The target is a speckle-type POZ protein B-like from the fly genus Rhagoletis, and the sequence used here may represent a single domain of it. Its site is a largely helical surface that mixes hydrophobic and polar side chains.

Target sequence: MAKVLLTAADKYAPEKLKVKCQQAMCSNLSVENALETLVLADLHSAHQLKAQAIDFINSHATDVLATSRWQSMITTHSHLFEEVLRKIATSQIPSTGLASKREIN

Starting binder, a miniprotein of 81 residues: NKIIKRRKKELSKRFKKLKKRLEKLKPKTPEQRRRRKILIMLIDFALKILKKNDNPKLIKSIKRFVDFLEEQYKKLKKEVN

A model of the two together, with the target as the first chain:
């Protein structure tokens, strides 16, 4: 639902609806959906959601990279793939062994 | 096909060599150990992707990535020394 709503918000909606869609998708971030969420955020120029998705991926890099979700992204979004891997390599965020809770909503 | 296979073999050698260099580092701080661990994990991930993929665009991206990881190794080595 949030994916469809973000698409419509990007095309038709006032800025407030776009922000609400981004907040909903951010609160639903998971190891299984983080990569798709990143792709959608990039496609729709949802900058805050993109940053949150990248932060989530950095915090859970081992688990996210262990999924098979990368295969669909690798050829269709290679630039984003490079950006993500570079950010993991240079991350200032504490290691995944110190599992911090970022979803306060 | 033969060109792609040769490029994959060359890249695999670069990643494996870089991994050995990272393993020989002697990190002195928890942060340096974390950075070494992350770089090694990324090398293993890149080798897995490289093994299963023949897409030329992806192979070019992986080549840029090993260039980048080699830069990160040099920075880490300088900090460890």
């Amino acid at each position: 639902m949030a994916k469809v709503l973000l698409t419509a918000a990007d095309k038709y909606a006032p800025e407030k609806l776009k922000v609400k869609c981004q907040q909903a998708m951010c609160s639903n971030l998971s190891v299984e959906n983080a990569l798709e969420t990143l792709v959608l955020a990039d496609l729709h120029s949802a900058h805050q959601l993109k940053a949150q998705a990248i932060d989530f991926i950095n915090s859970h890099a081992t688990d996210v990279l262990a999924t098979s979700r990368w295969q669909s992204m690798i050829t269709t979004h290679s630039h984003l793939f490079e950006e993500v891997l570079r950010k993991i390599a240079t991350s200032q965020i504490p290691s995944t062994g110190l599992a911090s809770k970022r979803e306060i909503n | 096909n033969k060109i792609i296979k040769r490029r994959k073999k060359e890249l695999s050698k670069r990643f494996k060599k870089l991994k050995k260099r990272l393993e020989k580092l002697k990190p002195k701080t928890p942060e340096q150990r974390r950075r070494r661990k992350i770089l090694i994990m990324l090398i293993d991930f890149a080798l897995k992707i490289l093994k299963k993929n023949d897409n030329p665009k992806l192979i070019k991206s992986i080549k840029r990535f090993v260039d980048f990881l080699e830069e990160q190794y040099k920075k880490l080595k300088k900090e460890v020394n």

Nothing here is measured: the structures are predicted, and every effect on binding is a judgment computed from the modelled interface.

The binder initially faces the target with its second and third helices. Each candidate carries two mutations and is compared with the parent sequence, the best design up to that point.

The first candidate combines F45V and L69Y. The binder's Phe45, in helix 2, rests against target Leu65, Trp70, Phe81 and Leu85, while Leu69 in helix 3 only grazes target Ala89. The modelled interface deteriorates sharply, and no reliable binding arrangement emerges. Valine probably cannot fill the hydrophobic space the ring occupied, although the added tyrosine may contribute.

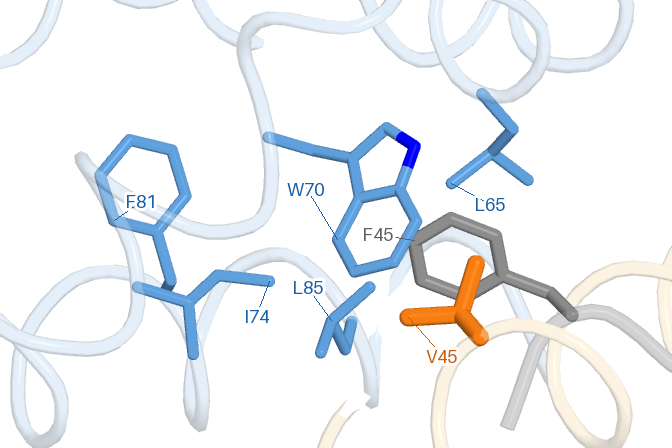
F45V with target Leu65, Trp70, Phe81 and Leu85, showing the old side chain in gray, the new one in orange and target residues in blue. Dashes in these pictures mark polar contacts in a single prediction; the text follows the consensus of the predictions, so the two can differ.

R34M and L58Y alter a helix 2 arginine that hydrogen bonds to the backbone of target Ser91 and a helix 3 leucine that lies against target Ile74. The pair is computed to be strongly unfavorable, leaving the binder's placement uncertain. Methionine cannot make the hydrogen bond, and tyrosine may be too bulky for the leucine's place.

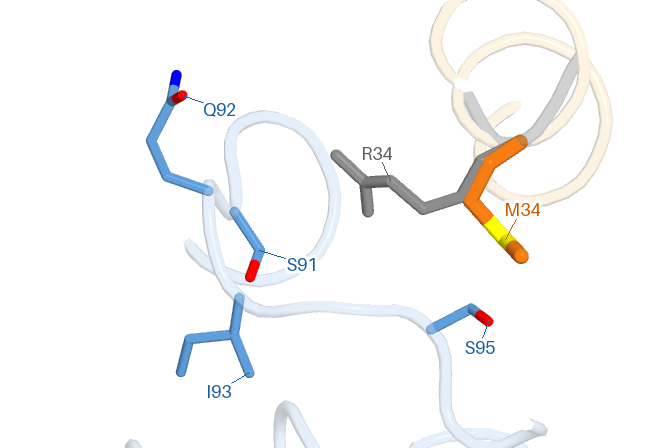
R34M overlaid on the parent's pose, near target Ser91, Gln92 and Ile93.

Next come N55Q and S61A. The binder's loop residue Asn55 touches target Thr75, and Ser61 in helix 3 hydrogen bonds to target Glu82. The modelled interface deteriorates. Gln55 still reaches Thr75, but Ala61 only brushes Glu82. Elsewhere, binder Leu39 meets target Ala89 and Arg34 loses its backbone bond. Removing the hydroxyl that served the glutamate is a plausible cause.

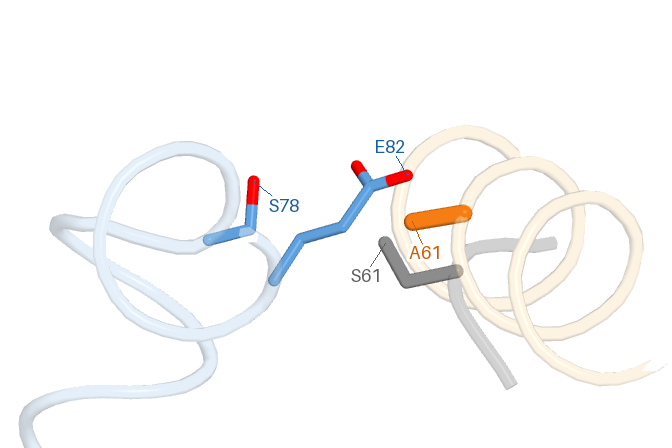
S61A beside target Ser78 and Glu82.

I49A shortens a helix 2 side chain that contacts target Ile74 and Phe81, while E79D changes a helix 3 residue with no persistent target contact. The result is computed to be favorable. Ala49 only skims target Gln71, Ile74 and Phe81, Asp79 stays out of contact, and the binder shifts. Its Ile38 moves from target Ile88 to Gln92, Leu42 gains Leu85, and Asn53 hydrogen bonds to Thr75, while Arg34 loses its bond to Ser91 and Met41 its packing against Leu65. The smaller alanine may let the helices settle differently, though its effect is not isolated. This candidate becomes the parent sequence.

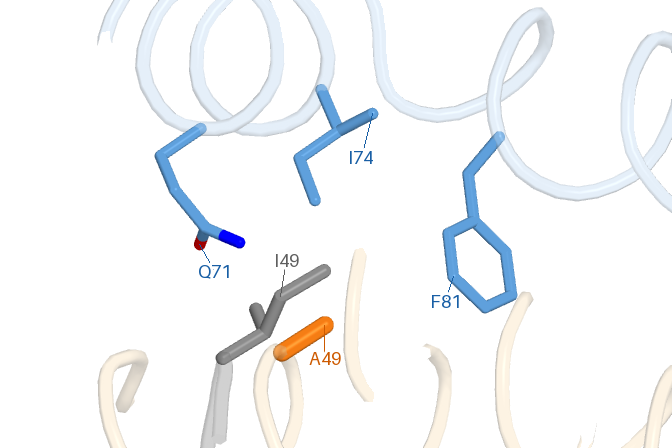
I49A with target Gln71, Ile74 and Phe81.

S61R and F68A both lie in helix 3. Ser61 now hydrogen bonds to target Glu82 and the backbone of Ser78, and Phe68 covers target Arg86, Ala89 and Thr90. The modelled interface deteriorates severely, with no dependable pose. Arginine could in principle pair with Glu82 but may be too long here, and alanine gives up a broad packing surface.

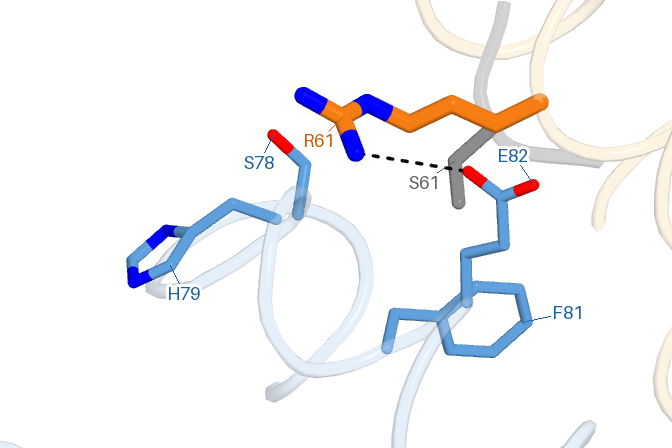
S61R among target Ser78, His79, Phe81 and Glu82.

Another candidate joins L42W to L58I. The binder's Leu42, in helix 2, nestles against target Leu85, Ile88 and Ala89, and Leu58 now contacts target Ile74, Ser78 and Phe81. Together the mutations are computed to be highly unfavorable, and the binder finds no clear placement. Both preserve hydrophobicity, which suggests a problem of shape: tryptophan is much larger than leucine, and isoleucine branches closer to the backbone.

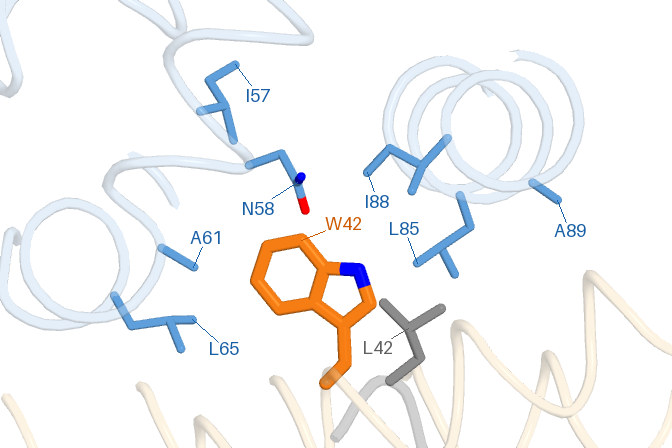
L42W with target Leu65, Leu85, Ile88 and Ala89.

F45Y adds a hydroxyl to the ring resting on target Leu65, and L58Q puts an amide in place of the leucine facing target Ile74, Ser78 and Phe81. A large deterioration follows, and the model cannot place the binder reliably. Each mutation brings a polar group to a mostly nonpolar surface, where it may shed water without finding a partner.

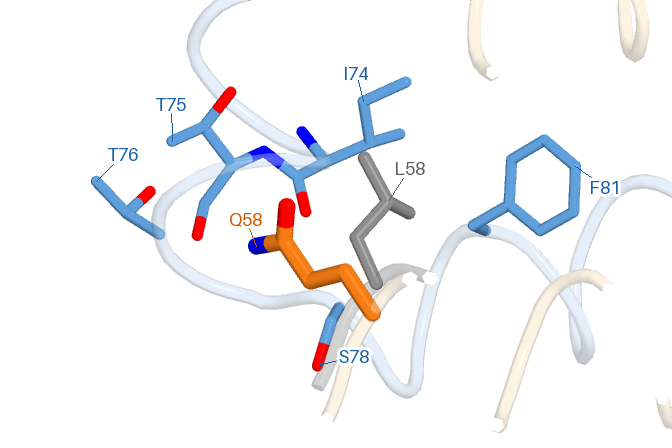
L58Q overlaid on the parent's pose, near target Ile74, Ser78 and Phe81.

I38V trims the helix 2 residue touching target Gln92, and F65Y modifies a helix 3 ring that contacts target Phe81, Leu85 and Arg86. Small as they are, these changes are computed to be very unfavorable, and no firm pose results. The hydroxyl may be poorly accommodated beside the hydrophobic residues, or the valine may leave a gap.

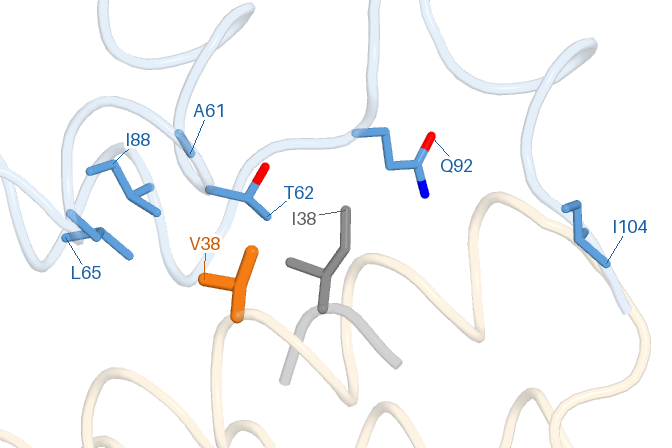
I38V with target Leu65, Ile88 and Gln92 among its neighbors.

E31A removes a helix 2 glutamate that lightly touches target Gln92 and Pro94. With it, S61H replaces the serine bonded to target Ser78 and Glu82. The modelled interface improves. Ala31 makes no lasting contact, while His61 lies against Ser78, His79 and Glu82 and keeps a hydrogen bond to the glutamate, although binder Arg64 loses its salt bridge to that residue. Histidine plausibly helps by combining a flat packing surface with a hydrogen-bonding nitrogen, but E31A may share the credit. Both mutations pass into the parent sequence.

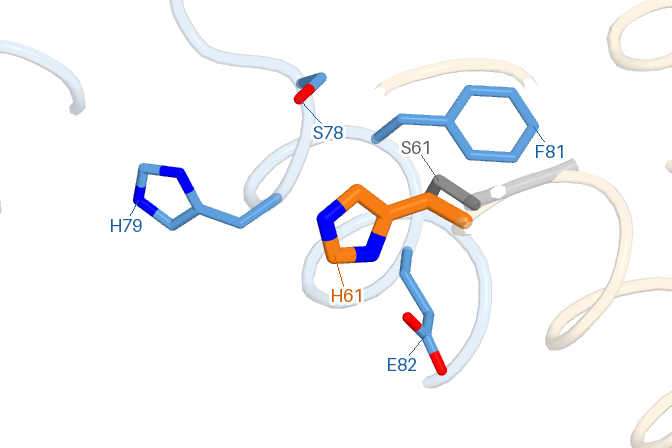
S61H with target Ser78, His79 and Glu82.

F65V removes the ring against target Phe81, Leu85 and Arg86, and Q72K changes a helix 3 residue without a stable target contact. The computed effect is about neutral, so the parent sequence stands. Val65 retains Phe81 and Leu85 and trades Arg86 for Glu82, Lys72 grazes target Thr90, and the Arg64 salt bridge returns. A smaller nonpolar side chain apparently suffices at position 65, at least alongside Lys72.

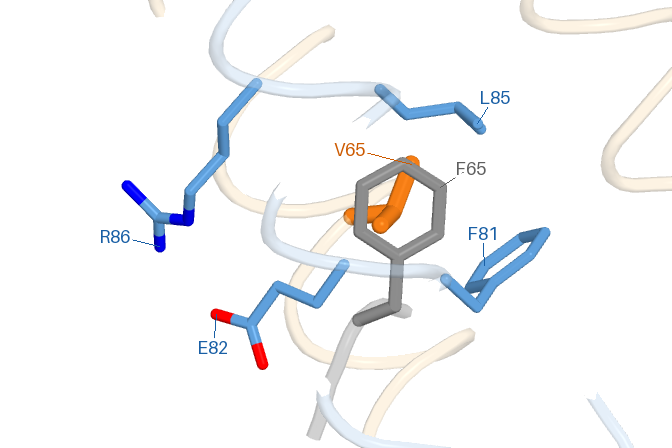
F65V with target Phe81, Glu82, Leu85 and Arg86.

F45M and H61F replace the ring on target Leu65 and the histidine on target Ser78, His79 and Glu82. The modelled interface deteriorates greatly. The binder shifts, with Met45 against target Trp70 and Leu85, Phe61 against Ile74 and Glu82, and Lys48 against Gln71. Its Leu42 leaves Leu85, and Asn53 and Asn55 lose their hydrogen bonds to Thr75. Phenylalanine cannot hydrogen bond to Glu82, which may matter, but the change at position 45 could equally drive the shift.

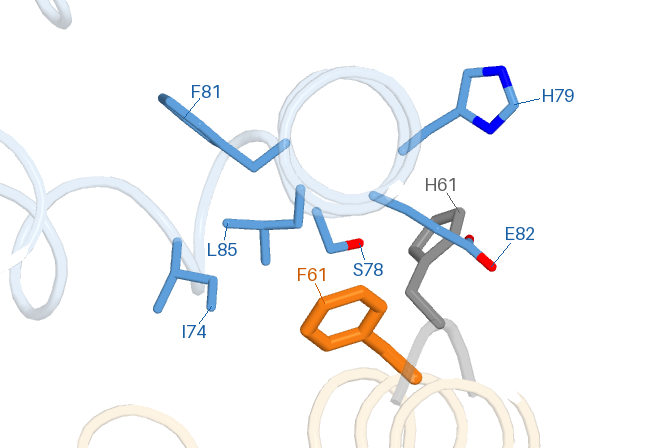
H61F near target Ile74, Ser78, His79 and Glu82.

L58D and R64E introduce two acids into helix 3, where Leu58 contacts target Ile74, Ser78 and Phe81 and Arg64 lies along target Glu82. This combination is computed to be strongly unfavorable and yields no trustworthy pose. Aspartate would bury a charge against hydrophobic residues, and glutamate would probably repel Glu82.

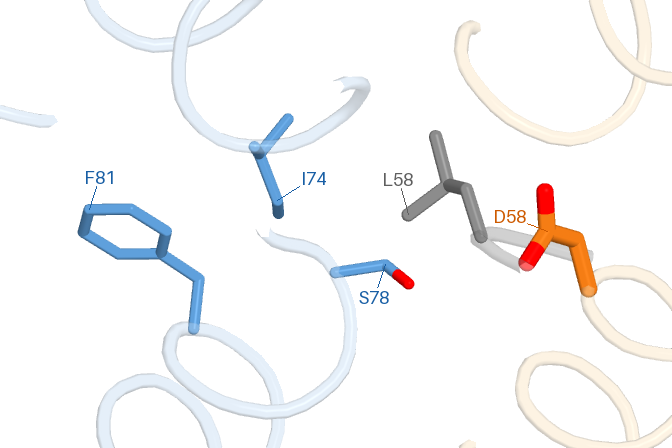
L58D facing target Ile74, Ser78 and Phe81.

R34K and K57F affect residues at the margin, which just reach target Gln92 and Ser78 respectively. The modelled interface is essentially unchanged, and the parent sequence is kept. Lys34 and Phe57 make the same faint contacts, and the backbone of binder Leu58 gains a hydrogen bond to Ser78. Neither side chain seems engaged enough to matter much.

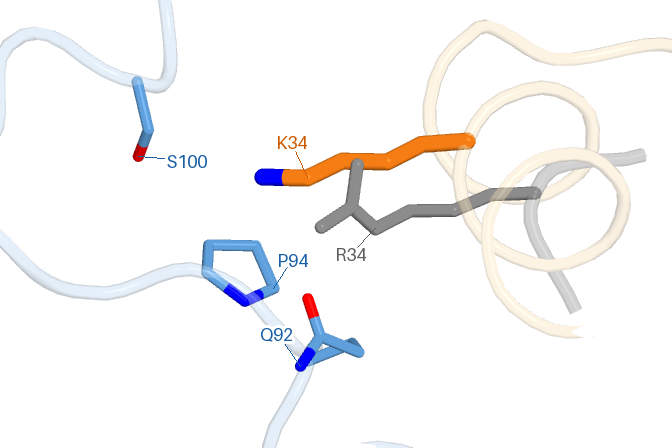
R34K near target Gln92 and Pro94.

M41G removes a helix 2 side chain that brushes target Ala61, Thr62 and Ile88, while L58M changes the leucine on target Ile74, Ser78 and Phe81. The outcome is computed to be highly unfavorable. Gly41 has no stable contact, and Met58 keeps Ile74 and Phe81 but loses Ser78. As the binder shifts, its Phe45 gains target Leu85 and both asparagine bonds to Thr75 disappear. Glycine may weaken the helix, and flexible methionine may position it less precisely.

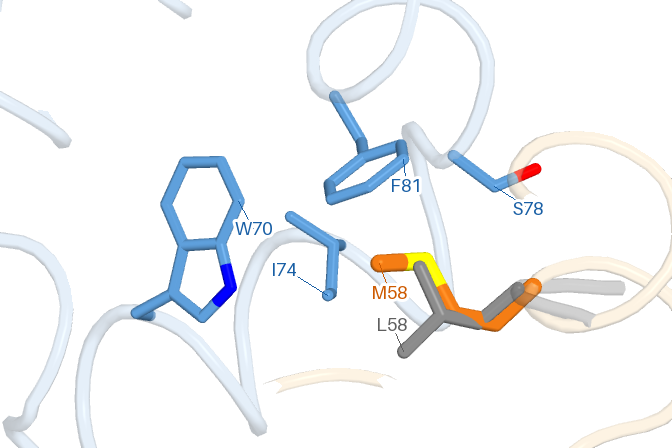
L58M with target Ile74, Ser78 and Phe81, the old binder overlaid on the new pose.

In I38W with F65R, the original residues touch target Gln92 and the patch of Phe81, Leu85 and Arg86, respectively. The modelled interface deteriorates badly, and the binding arrangement becomes uncertain. Tryptophan may crowd its neighbors, while arginine brings a charge to hydrophobic residues and close to the like-charged Arg86.

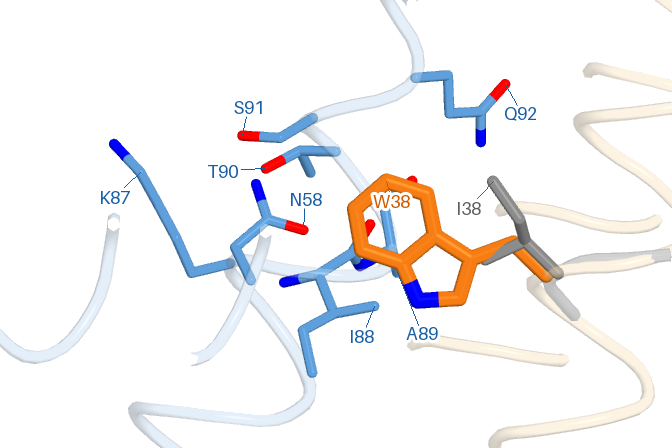
I38W overlaid on the parent's pose, near target Ile88, Ser91 and Gln92.

A46V enlarges a helix 2 residue that just meets target Phe81, and L58K replaces the leucine on that same ring, Ile74 and Ser78. The pair is computed to be very unfavorable, with no well-defined pose. A buried lysine charge is a likely cost, and valine may add crowding.

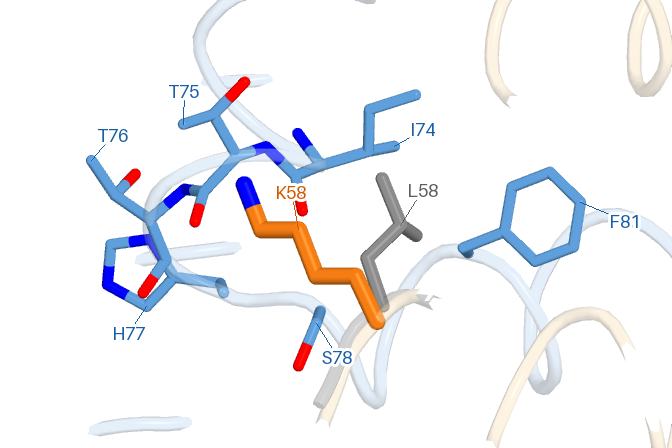
L58K overlaid on the parent's pose, near target Ile74, Ser78 and Phe81.

R35A in helix 2 and K57E in helix 3 remove positive charges that lightly contact target Gln92 and Ser78, respectively. The modelled interface holds about level, and neither mutation is adopted. Ala35 skims target Ile93 and Pro94, Glu57 still grazes Ser78, binder Ile38 gains Ile93, and the Arg64 salt bridge reappears. These edge positions probably remain exposed enough to tolerate changes in charge.

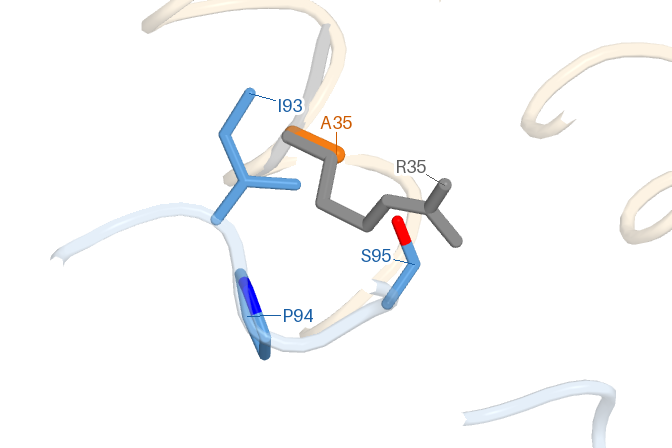
R35A near target Ile93 and Pro94, the old binder overlaid on the new pose.

K52E reverses the charge of a helix 2 residue resting on target Gln71, and L58H places a polar ring against target Ile74, Ser78 and Phe81. The modelled interface deteriorates sharply, leaving no reliable placement. Histidine probably suits this nonpolar patch poorly, though the charge reversal may also contribute.

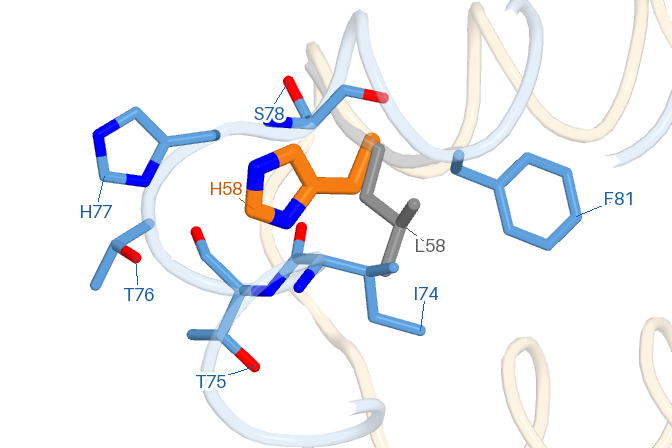
L58H overlaid on the parent's pose, near target Ile74, Ser78 and Phe81.

The best design overall is the parent sequence carrying E31A, I49A, S61H and E79D. Its interface is predicted with confidence and is computed to be far more favorable than the starting one.

Final binder: NKIIKRRKKELSKRFKKLKKRLEKLKPKTPAQRRRRKILIMLIDFALKALKKNDNPKLIKHIKRFVDFLEEQYKKLKKDVN

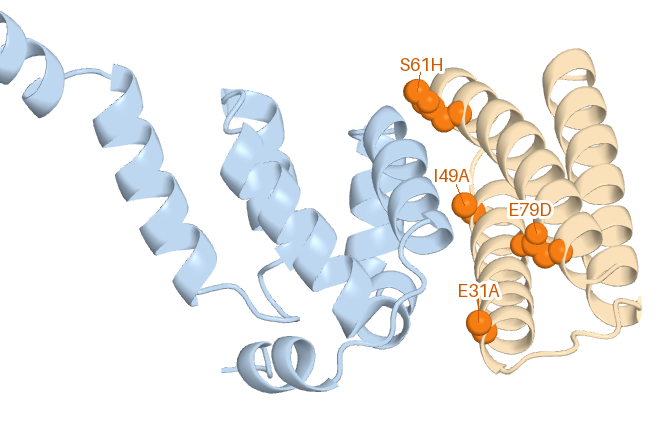
The final complex, with the target in pale blue, the binder in pale orange and the side chains that differ from the start as orange spheres.

Against this target, the predictions favor a well-fitted hydrophobic center. Binder Leu42 covers target Leu85, Ile88 and Ala89, Phe45 meets Leu65, and Phe68 spans Arg86, Ala89 and Thr90, with Ile38 against Gln92 at the edge. Target Phe81 receives binder Leu58, Ile62 and Phe65. Leucine is the favored choice at position 58, since every candidate replacing it fares far worse, although each also carries a second mutation. Position 65 appears to need a nonpolar side chain, either phenylalanine or valine, and a small residue is favored at position 49.

Around this center, the predictions favor hydrogen bonds from binder Asn53 and Asn55 to target Thr75, and a histidine at position 61 that both packs and bonds to target Glu82. The neighboring salt bridge from Arg64 appears dispensable, and edge positions 34, 35 and 57 allow some variation in the improved design. The changes to avoid are charged or polar groups in the hydrophobic center, bulky rings at positions 38 and 42, removal of the rings at 45 and 68, and an acid facing Glu82.